Q: What surface of the target does the binder cover?

A: A mostly helical face of the DUF1016 N-terminal domain-containing protein from Plebeiobacterium sediminum, where hydrophobic side chains lie among charged, largely acidic ones. The minibinder lays two helices across it. All structures and outcomes here are model predictions, and none should be taken as an experimental result.

Q: These are the starting sequences.

Target: MKRTQIKAVLSANKEVILLYWEIGKELYEKQENEGWGNSVVDSLEKDLIAEFPDLKGFSRRNLFYMKGFYSFYQSDFEKVQQLVAQIPWGHNILIYSKSNSIDEALFYLSETIENNWSRSILDM

Binder: MSELERELARLKRHLRSAERLHRSLRARRRALKAAEEKDEKAIGTVELKIRIVRNAIAFFRRRIAKHEEALRQ

Predicted structure:
């Protein structure tokens, strides 16, 4: 793979992670400020699927993962931002889902990057 | 670089769809705010959707710019 193609791939993952962070922030803050139920997420999913039928990133399930991602890190995101951006979205979901603290998440993030852990290894 | 060209075309299609949705949502917001009796829940919902779609538009524009640059190299 050429150096230009490698930079494009790395940039794509970083931008996807940051997009999902911003969407998660919007969803989290809406719930906290207004306490709305799942019907707003269902309405949002319907609009997005209608316009992006071949883009699975905007499914109901993934929108809730985005909210969970934001909810878990919140103000500590700056500490992990460079690490989460290097890891595919599926790995990020597993790490925040299994971690009980930011320090535990930092351990999994660092080890995954350093040792190139698969999702199967990480899930153990 | 047919992979880059295919992805660029896909990104442009997604950007056009996002811009269409954004215009539709803004029109809905305008109509809701012009109503004699305002539906604050509906206004809040459409405003959330607008913010999310704006984030998606910015993402697609950045990705398109990077793919266009890569094709020029």
């Amino acid at each position: 793979m050429k150096r230009t193609q490698i930079k494009a791939v790395l940039s794509a993952n970083k931008e996807v992670i940051l997009l999902y962070w911003e969407i998660g922030k919007e969803l989290y803050e809406k719930q906290e400020n207004e306490g709305w139920g799942n019907s707003v997420v269902d309405s949002l999913e319907k609009d997005l699927i209608a316009e992006f039928p071949d883009l699975k990133g905007f499914s109901r399930r993934n929108l809730f993962y985005m909210k969970g991602f934001y909810s878990f890190y919140q103000s500590d995101f700056e500490k992990v931002q460079q690490l989460v951006a290097q890891i595919p979205w599926g790995h990020n979901i597993l790490i925040y889902s299994k971690s009980n603290s930011i320090d535990e998440a930092l351990f999994y993030l660092s080890e995954t990057i350093e040792n190139n852990w698969s999702r199967s290894i990480l899930d153990m | 670089m047919s992979e880059l060209e295919r992805e660029l075309a896909r990104l442009k299609r997604h950007l056009r769809s996002a811009e269409r949705l954004h215009r539709s949502l803004r029109a809905r917001r305008r109509a809701l705010k012009a109503a004699e009796e305002k539906d604050e829940k509906a206004i809040g919902t459409v405003e959330l959707k607008i913010r999310i779609v704006r984030n998606a538009i910015a993402f697609f524009r950045r990705r398109i710019a990077k793919h266009e640059e890569a094709l020029r190299q």

Each step modifies the best design so far, the incumbent. What happens with lysine in place of Arg13, on the binder's first helix?

A: It ranks about the same, so the incumbent stays. Either side chain forms a salt bridge with the target's Asp54, suggesting that either positive group will serve.

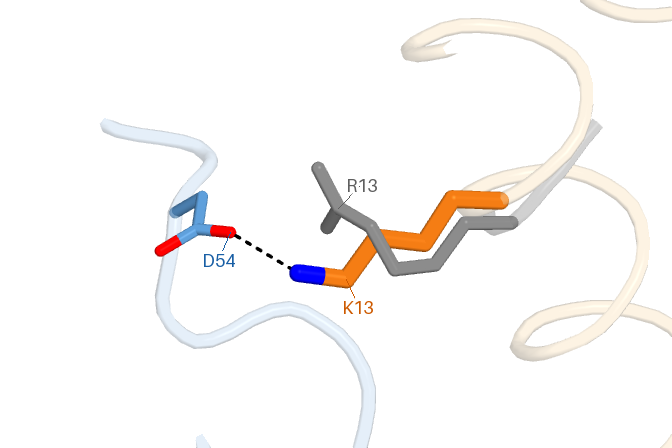
Lysine in place of Arg13 beside the target's Asp54, with the old side chain gray, the new one orange and target residues blue. Each close-up shows one of several predicted models, with close polar atoms joined by dashes; the description keeps to bonds found in a majority of the models.

Q: And valine in place of Leu21, on the same helix?

A: It is far inferior by the score. Leucine rests against the target's Asp47 and Glu51, while the shorter valine reaches only Glu51. The binder's His14, Ser17 and Ile52 also lose packing, so the shortfall may unsettle the wider fit.

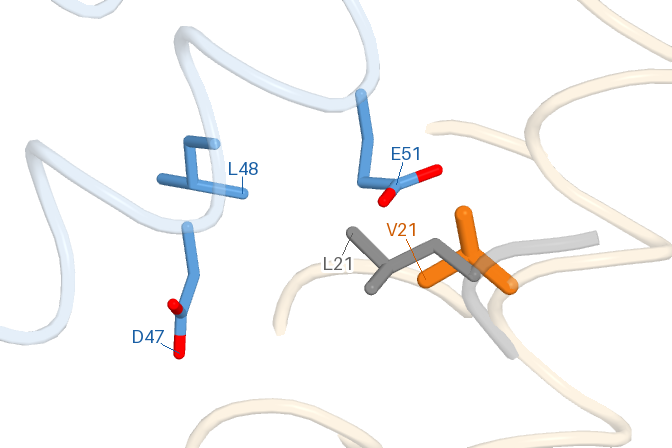
Valine in place of Leu21, with the target's Asp47, Leu48 and Glu51.

Q: What about aspartate in place of Thr45, on the second helix?

A: It outperforms the incumbent in silico and replaces it. Threonine only grazes the target's Lys30 and Val40, whereas aspartate forms a salt bridge with Lys30 and packs against Val40. That pairing probably outweighs the like charge of the target's nearby Glu34.

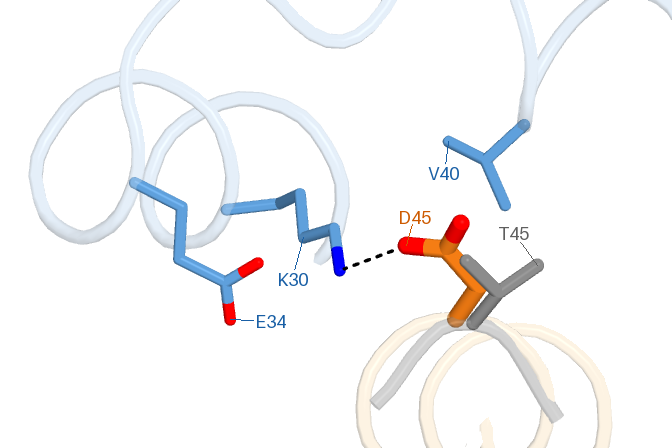
Aspartate in place of Thr45, with the target's Lys30, Glu34 and Val40.

Q: Tyrosine in place of Phe59, together with lysine in place of Arg63?

A: The pair ranks far worse. Tyrosine keeps phenylalanine's packing on the target's Glu15, Val16 and Leu19. Lysine, however, gives up arginine's salt bridge to Glu15 and its hydrogen bonds to the target's Ser11 and Ala8 backbone. Those losses are a plausible cause, but neither substitution is isolated.

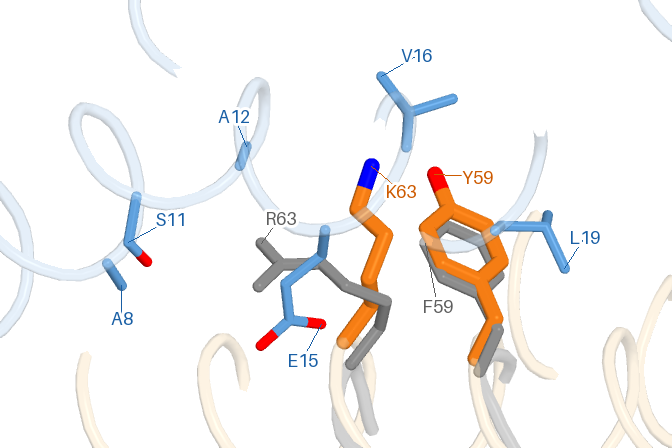
Tyrosine in place of Phe59 and lysine in place of Arg63, with the target's Ala8, Ser11, Ala12, Glu15, Val16 and Leu19.

Q: How does asparagine in place of Lys49 fare?

A: It underperforms badly in silico. Lysine packs along the target's Ser43 and Leu44, hydrogen bonds to Ser43 and forms a salt bridge with Asp47. With the short, neutral asparagine, the binder cannot be placed reliably, which suggests that reach and charge matter here.

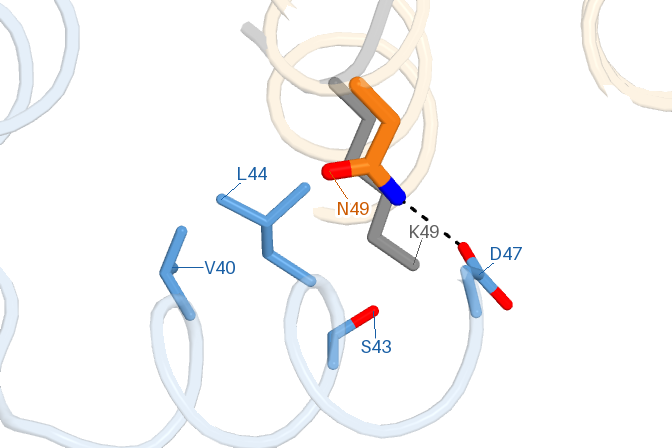
Asparagine in place of Lys49, with the target's Val40, Ser43, Leu44 and Asp47.

Q: Threonine in place of Ala70, near the binder's C-terminus?

A: The score is essentially unchanged, and the incumbent stays. Alanine only brushes the target's Thr4, and threonine makes no lasting contact, so little seems to be at stake.

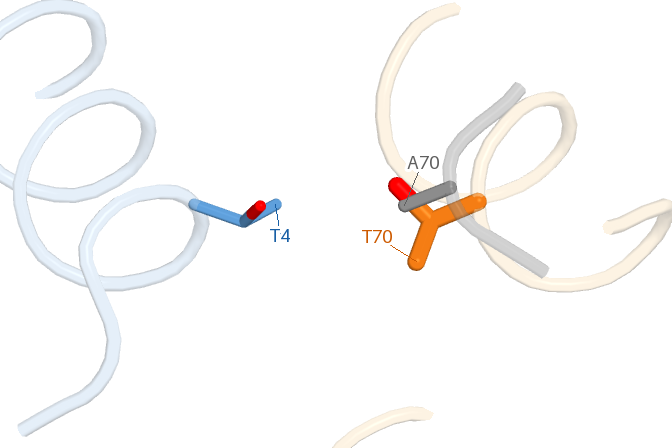
Threonine in place of Ala70, with the target's Thr4.

Q: What does proline in place of Arg51 do?

A: It ranks far worse. Arginine lies against the target's Glu26 and forms a salt bridge with it, while the proline variant has no dependable pose. Proline removes the charge and lacks the backbone NH that a helix needs, and either could contribute.

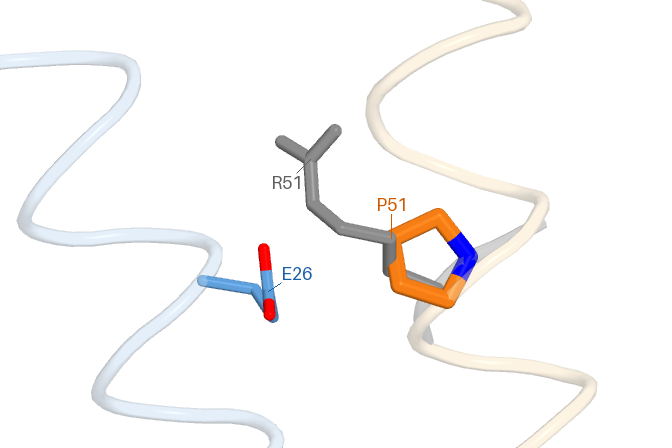
Proline in place of Arg51, with the target's Glu26.

Q: Phenylalanine in place of the binder's Leu48, plus asparagine in place of Arg63?

A: This step is inferior by the score. Phenylalanine adds the target's Leu27 and Leu44 to leucine's contacts with Glu26, Lys30 and Val40, although the binder's Ile52 loses touch with Leu27. Asparagine drops arginine's hydrogen bonds and salt bridge, only skimming the target's Glu15. A broader footprint does not rescue the pair, and the ring's own effect is unknown.

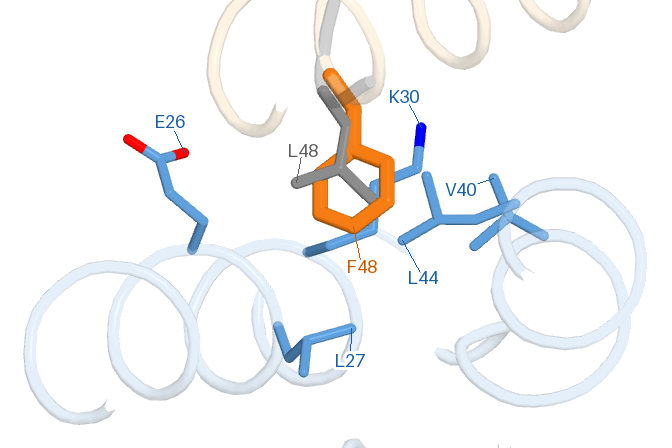
Phenylalanine in place of the binder's Leu48, with the target's Glu26, Leu27, Lys30, Val40 and Leu44.

Q: Tyrosine in place of Arg51, with glutamate in place of Arg62?

A: Together they underperform by a wide margin in silico, and the pose becomes uncertain. Tyrosine cannot reproduce the salt bridge to the target's Glu26, and glutamate puts a negative charge where arginine lightly touched the target's Glu15. Both could hurt on this acidic surface.

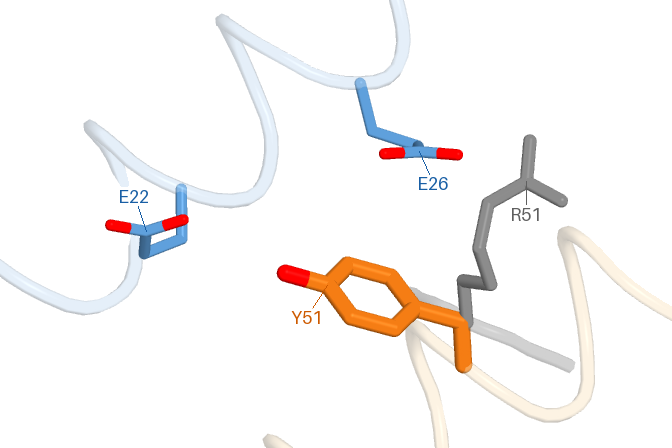
Tyrosine in place of Arg51, with the target's Glu22 and Glu26.

Q: And asparagine in place of Arg51?

A: It ranks worse. Asparagine still packs against the target's Glu26 and hydrogen bonds to it, but the salt bridge is gone, as is the contact between the binder's Ile52 and Glu26. A neutral polar group appears to be only a partial replacement.

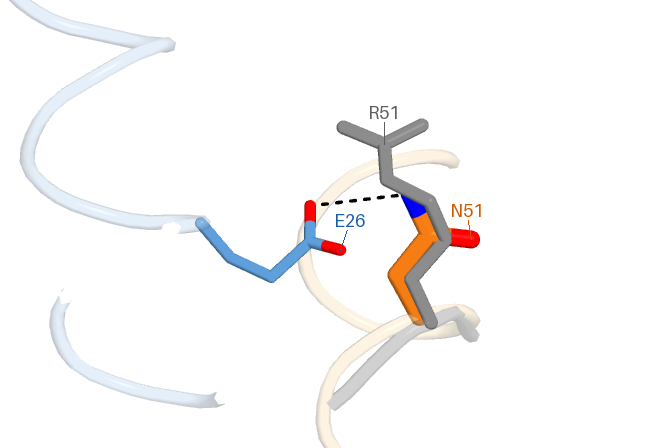
Asparagine in place of Arg51, with the target's Glu26.

Q: Phenylalanine in place of Arg51?

A: It is much inferior by the score, with no trustworthy pose. The ring offers the target's Glu26 neither a charge nor a hydrogen bond donor. Every replacement tried here removes the positive charge and ranks lower, which points to the salt bridge as important.

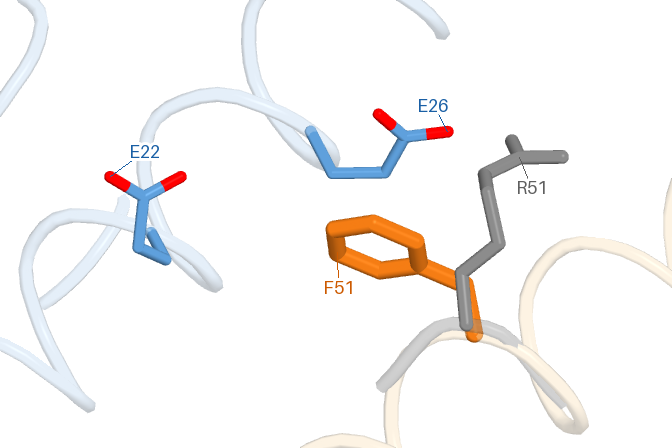
Phenylalanine in place of Arg51, with the target's Glu22 and Glu26.

Q: What about serine in place of Gly44 and histidine in place of Phe59?

A: The pair is superior by the score and becomes the incumbent. Glycine scarcely meets the target's Lys30, while serine hydrogen bonds to both Lys30 and Glu34. Histidine keeps the ring packing on the target's Glu15, Val16 and Leu19 and adds a hydrogen bond to the Glu15 backbone. The binder's Arg62 also gains a salt bridge with Glu15. Either substitution, or both, may account for the gain.

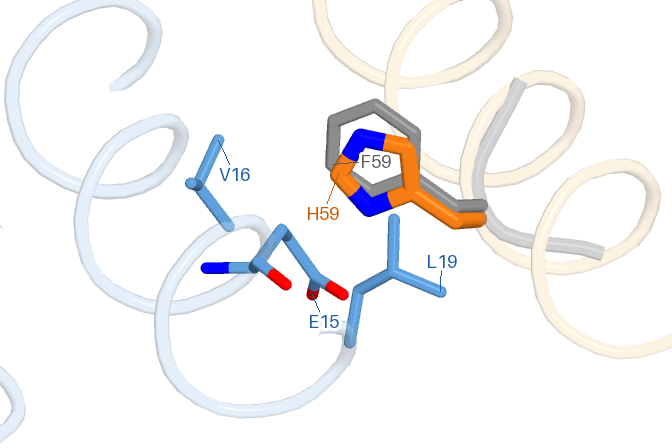
Histidine in place of Phe59, with the target's Glu15, Val16 and Leu19.

Q: Alanine in place of Arg63, along with leucine in place of Gln73?

A: They rank far worse. In the incumbent, Arg63 packs against the target's Glu15, and Gln73, at the binder's tip, against the target's Thr4. Neither replacement holds a contact, and the binder's His59 loses its hydrogen bond. Arg63 may help support that region, though it is never changed alone.

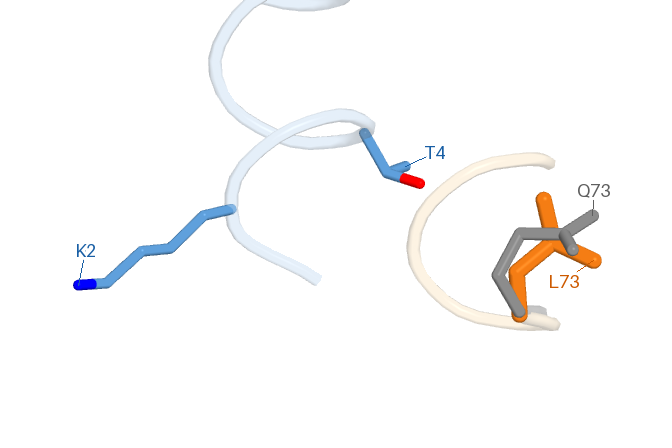
Leucine in place of Gln73, with the target's Lys2 and Thr4.

Q: Glutamate in place of Asp45, and serine in place of Lys49?

A: This combination underperforms heavily in silico. Glutamate leaves the target's Lys30 and Val40 for Trp36 and Ser43. Serine hydrogen bonds to the target's Asp47 but lacks lysine's salt bridge and its packing on Ser43 and Leu44. Contacts along the binder's first helix also fall away. The result fits the earlier cost of replacing Lys49, although glutamate may share the blame.

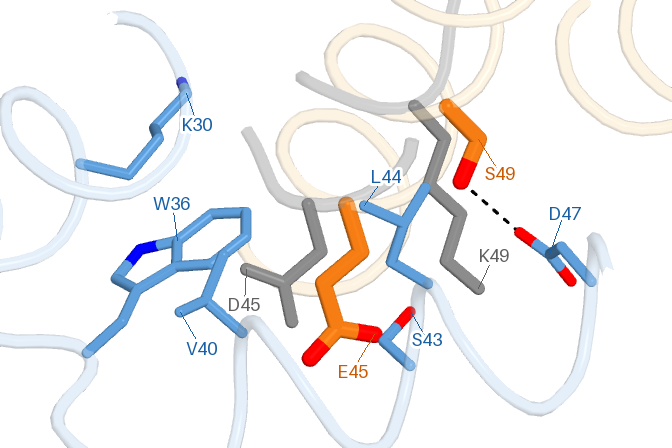
Glutamate in place of Asp45 and serine in place of Lys49, with the target's Lys30, Trp36, Val40, Ser43, Leu44 and Asp47.

Q: How about glutamate in place of His59?

A: It ranks far worse, and the binder's placement is no longer reliable. Histidine's ring covers the target's Val16 and Leu19 and hydrogen bonds to the Glu15 backbone. A carboxylate probably suits neither that hydrophobic patch nor the negative charge of Glu15.

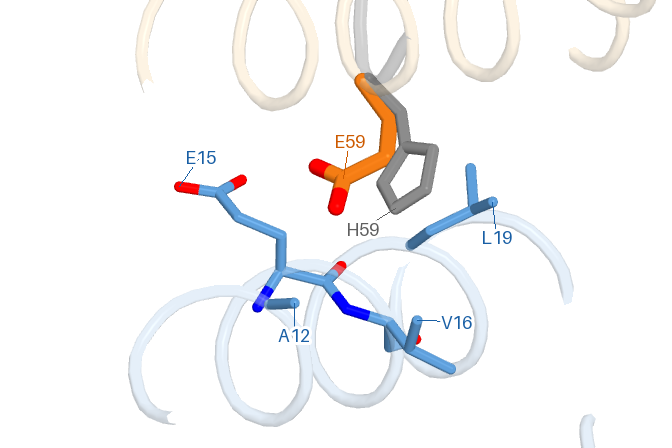
Glutamate in place of His59, laid onto the earlier design's pose, with the target's Ala12, Glu15, Val16 and Leu19.

Q: Isoleucine in place of Arg13, with threonine in place of Ile52?

A: The pair is far inferior by the score and yields no convincing pose. Isoleucine cannot form arginine's salt bridge with the target's Asp54, and threonine is smaller and more polar than the side chain that packed against the target's Ile23 and Glu26. Their effects cannot be separated.

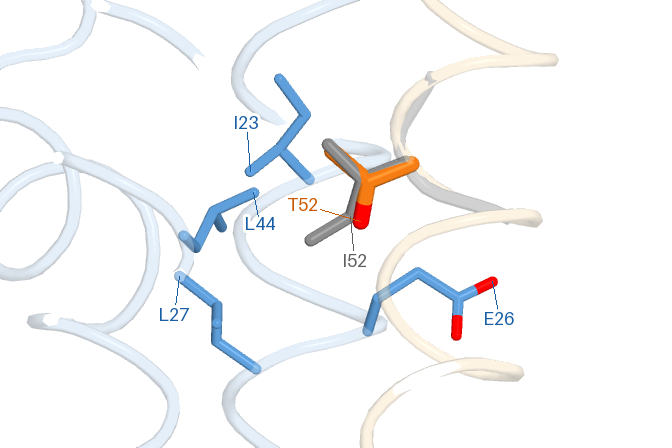
Threonine in place of Ile52, laid onto the earlier design's pose, with the target's Ile23, Glu26, Leu27 and Leu44.

Q: Isoleucine in place of Lys66, late in the second helix?

A: It ranks better and takes over as the incumbent. Lysine makes only glancing contact with the target's Ala8, Ser11 and Glu15, whereas isoleucine packs against Ala8 and Ser11. A compact hydrophobic side chain likely fits these small residues better than a flexible, charged one.

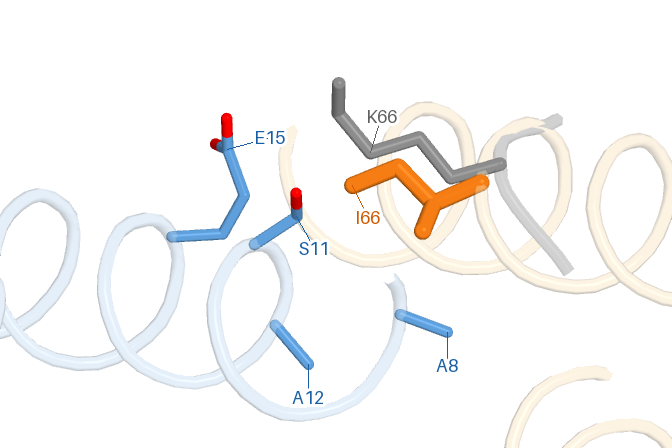
Isoleucine in place of Lys66, with the target's Ala8, Ser11, Ala12 and Glu15.

Q: And lysine in place of Arg61?

A: It ranks about level, leaving the incumbent in place. Neither side chain keeps a contact with the target, and the charge is conserved.

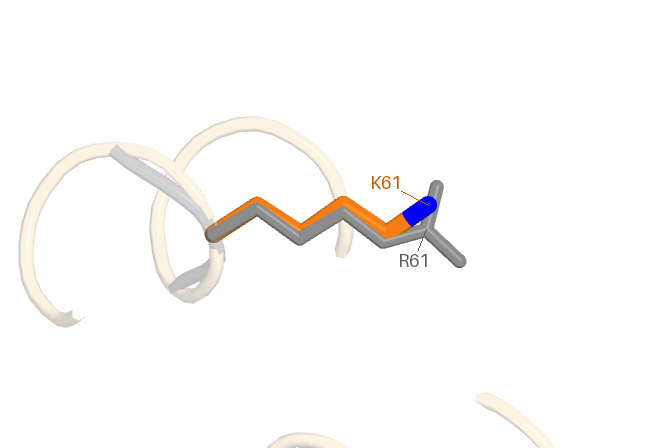
Lysine in place of Arg61, with no target residue close enough to draw.

Q: Which design is best overall?

A: The one that carries forward Ser44, Asp45, His59 and Ile66. It ranks far better than the start, and its interface is predicted with confidence.

Final binder: MSELERELARLKRHLRSAERLHRSLRARRRALKAAEEKDEKAISDVELKIRIVRNAIAHFRRRIAIHEEALRQ

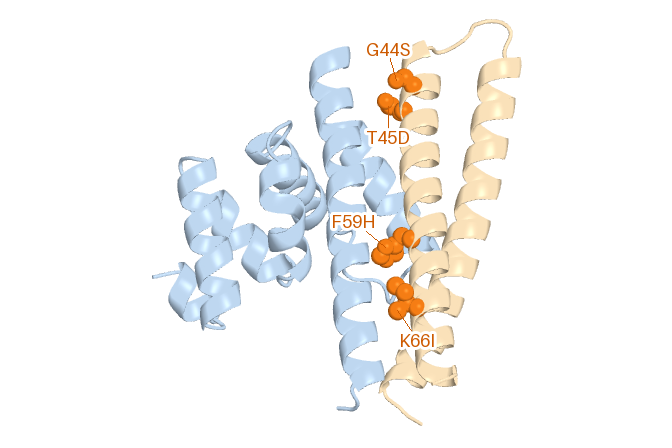
The whole final complex, with the target pale blue, the binder pale orange and the side chains that differ from the start as orange spheres.

Q: What does this target want from a binder?

A: The predictions favor long, positive side chains facing its acids: the binder's Lys49 against Asp47, Arg51 against Glu26, and arginine or lysine at position 13 against Asp54. Arg62 and Arg63 flank the target's Glu15 and look worth keeping, though that evidence comes from paired substitutions. The target's Lys30 favors the opposite charge, supplied by Asp45, with Ser44 hydrogen bonding alongside.

For packing, the predictions favor leucine at binder position 21, an uncharged ring such as histidine at 59 over the target's Val16 and Leu19, and isoleucine at 66 against its Ala8 and Ser11. The binder's Leu48 and Ile52 fill the middle of the interface, while His14, Ala18 and Phe60 meet the target's Phe52. Binder positions 61 and 70 tolerate the mild changes tried.

They disfavor shortening the binder's Leu21 or Lys49, replacing Arg51 with a neutral residue, especially proline or an aromatic, and putting an acid at position 59.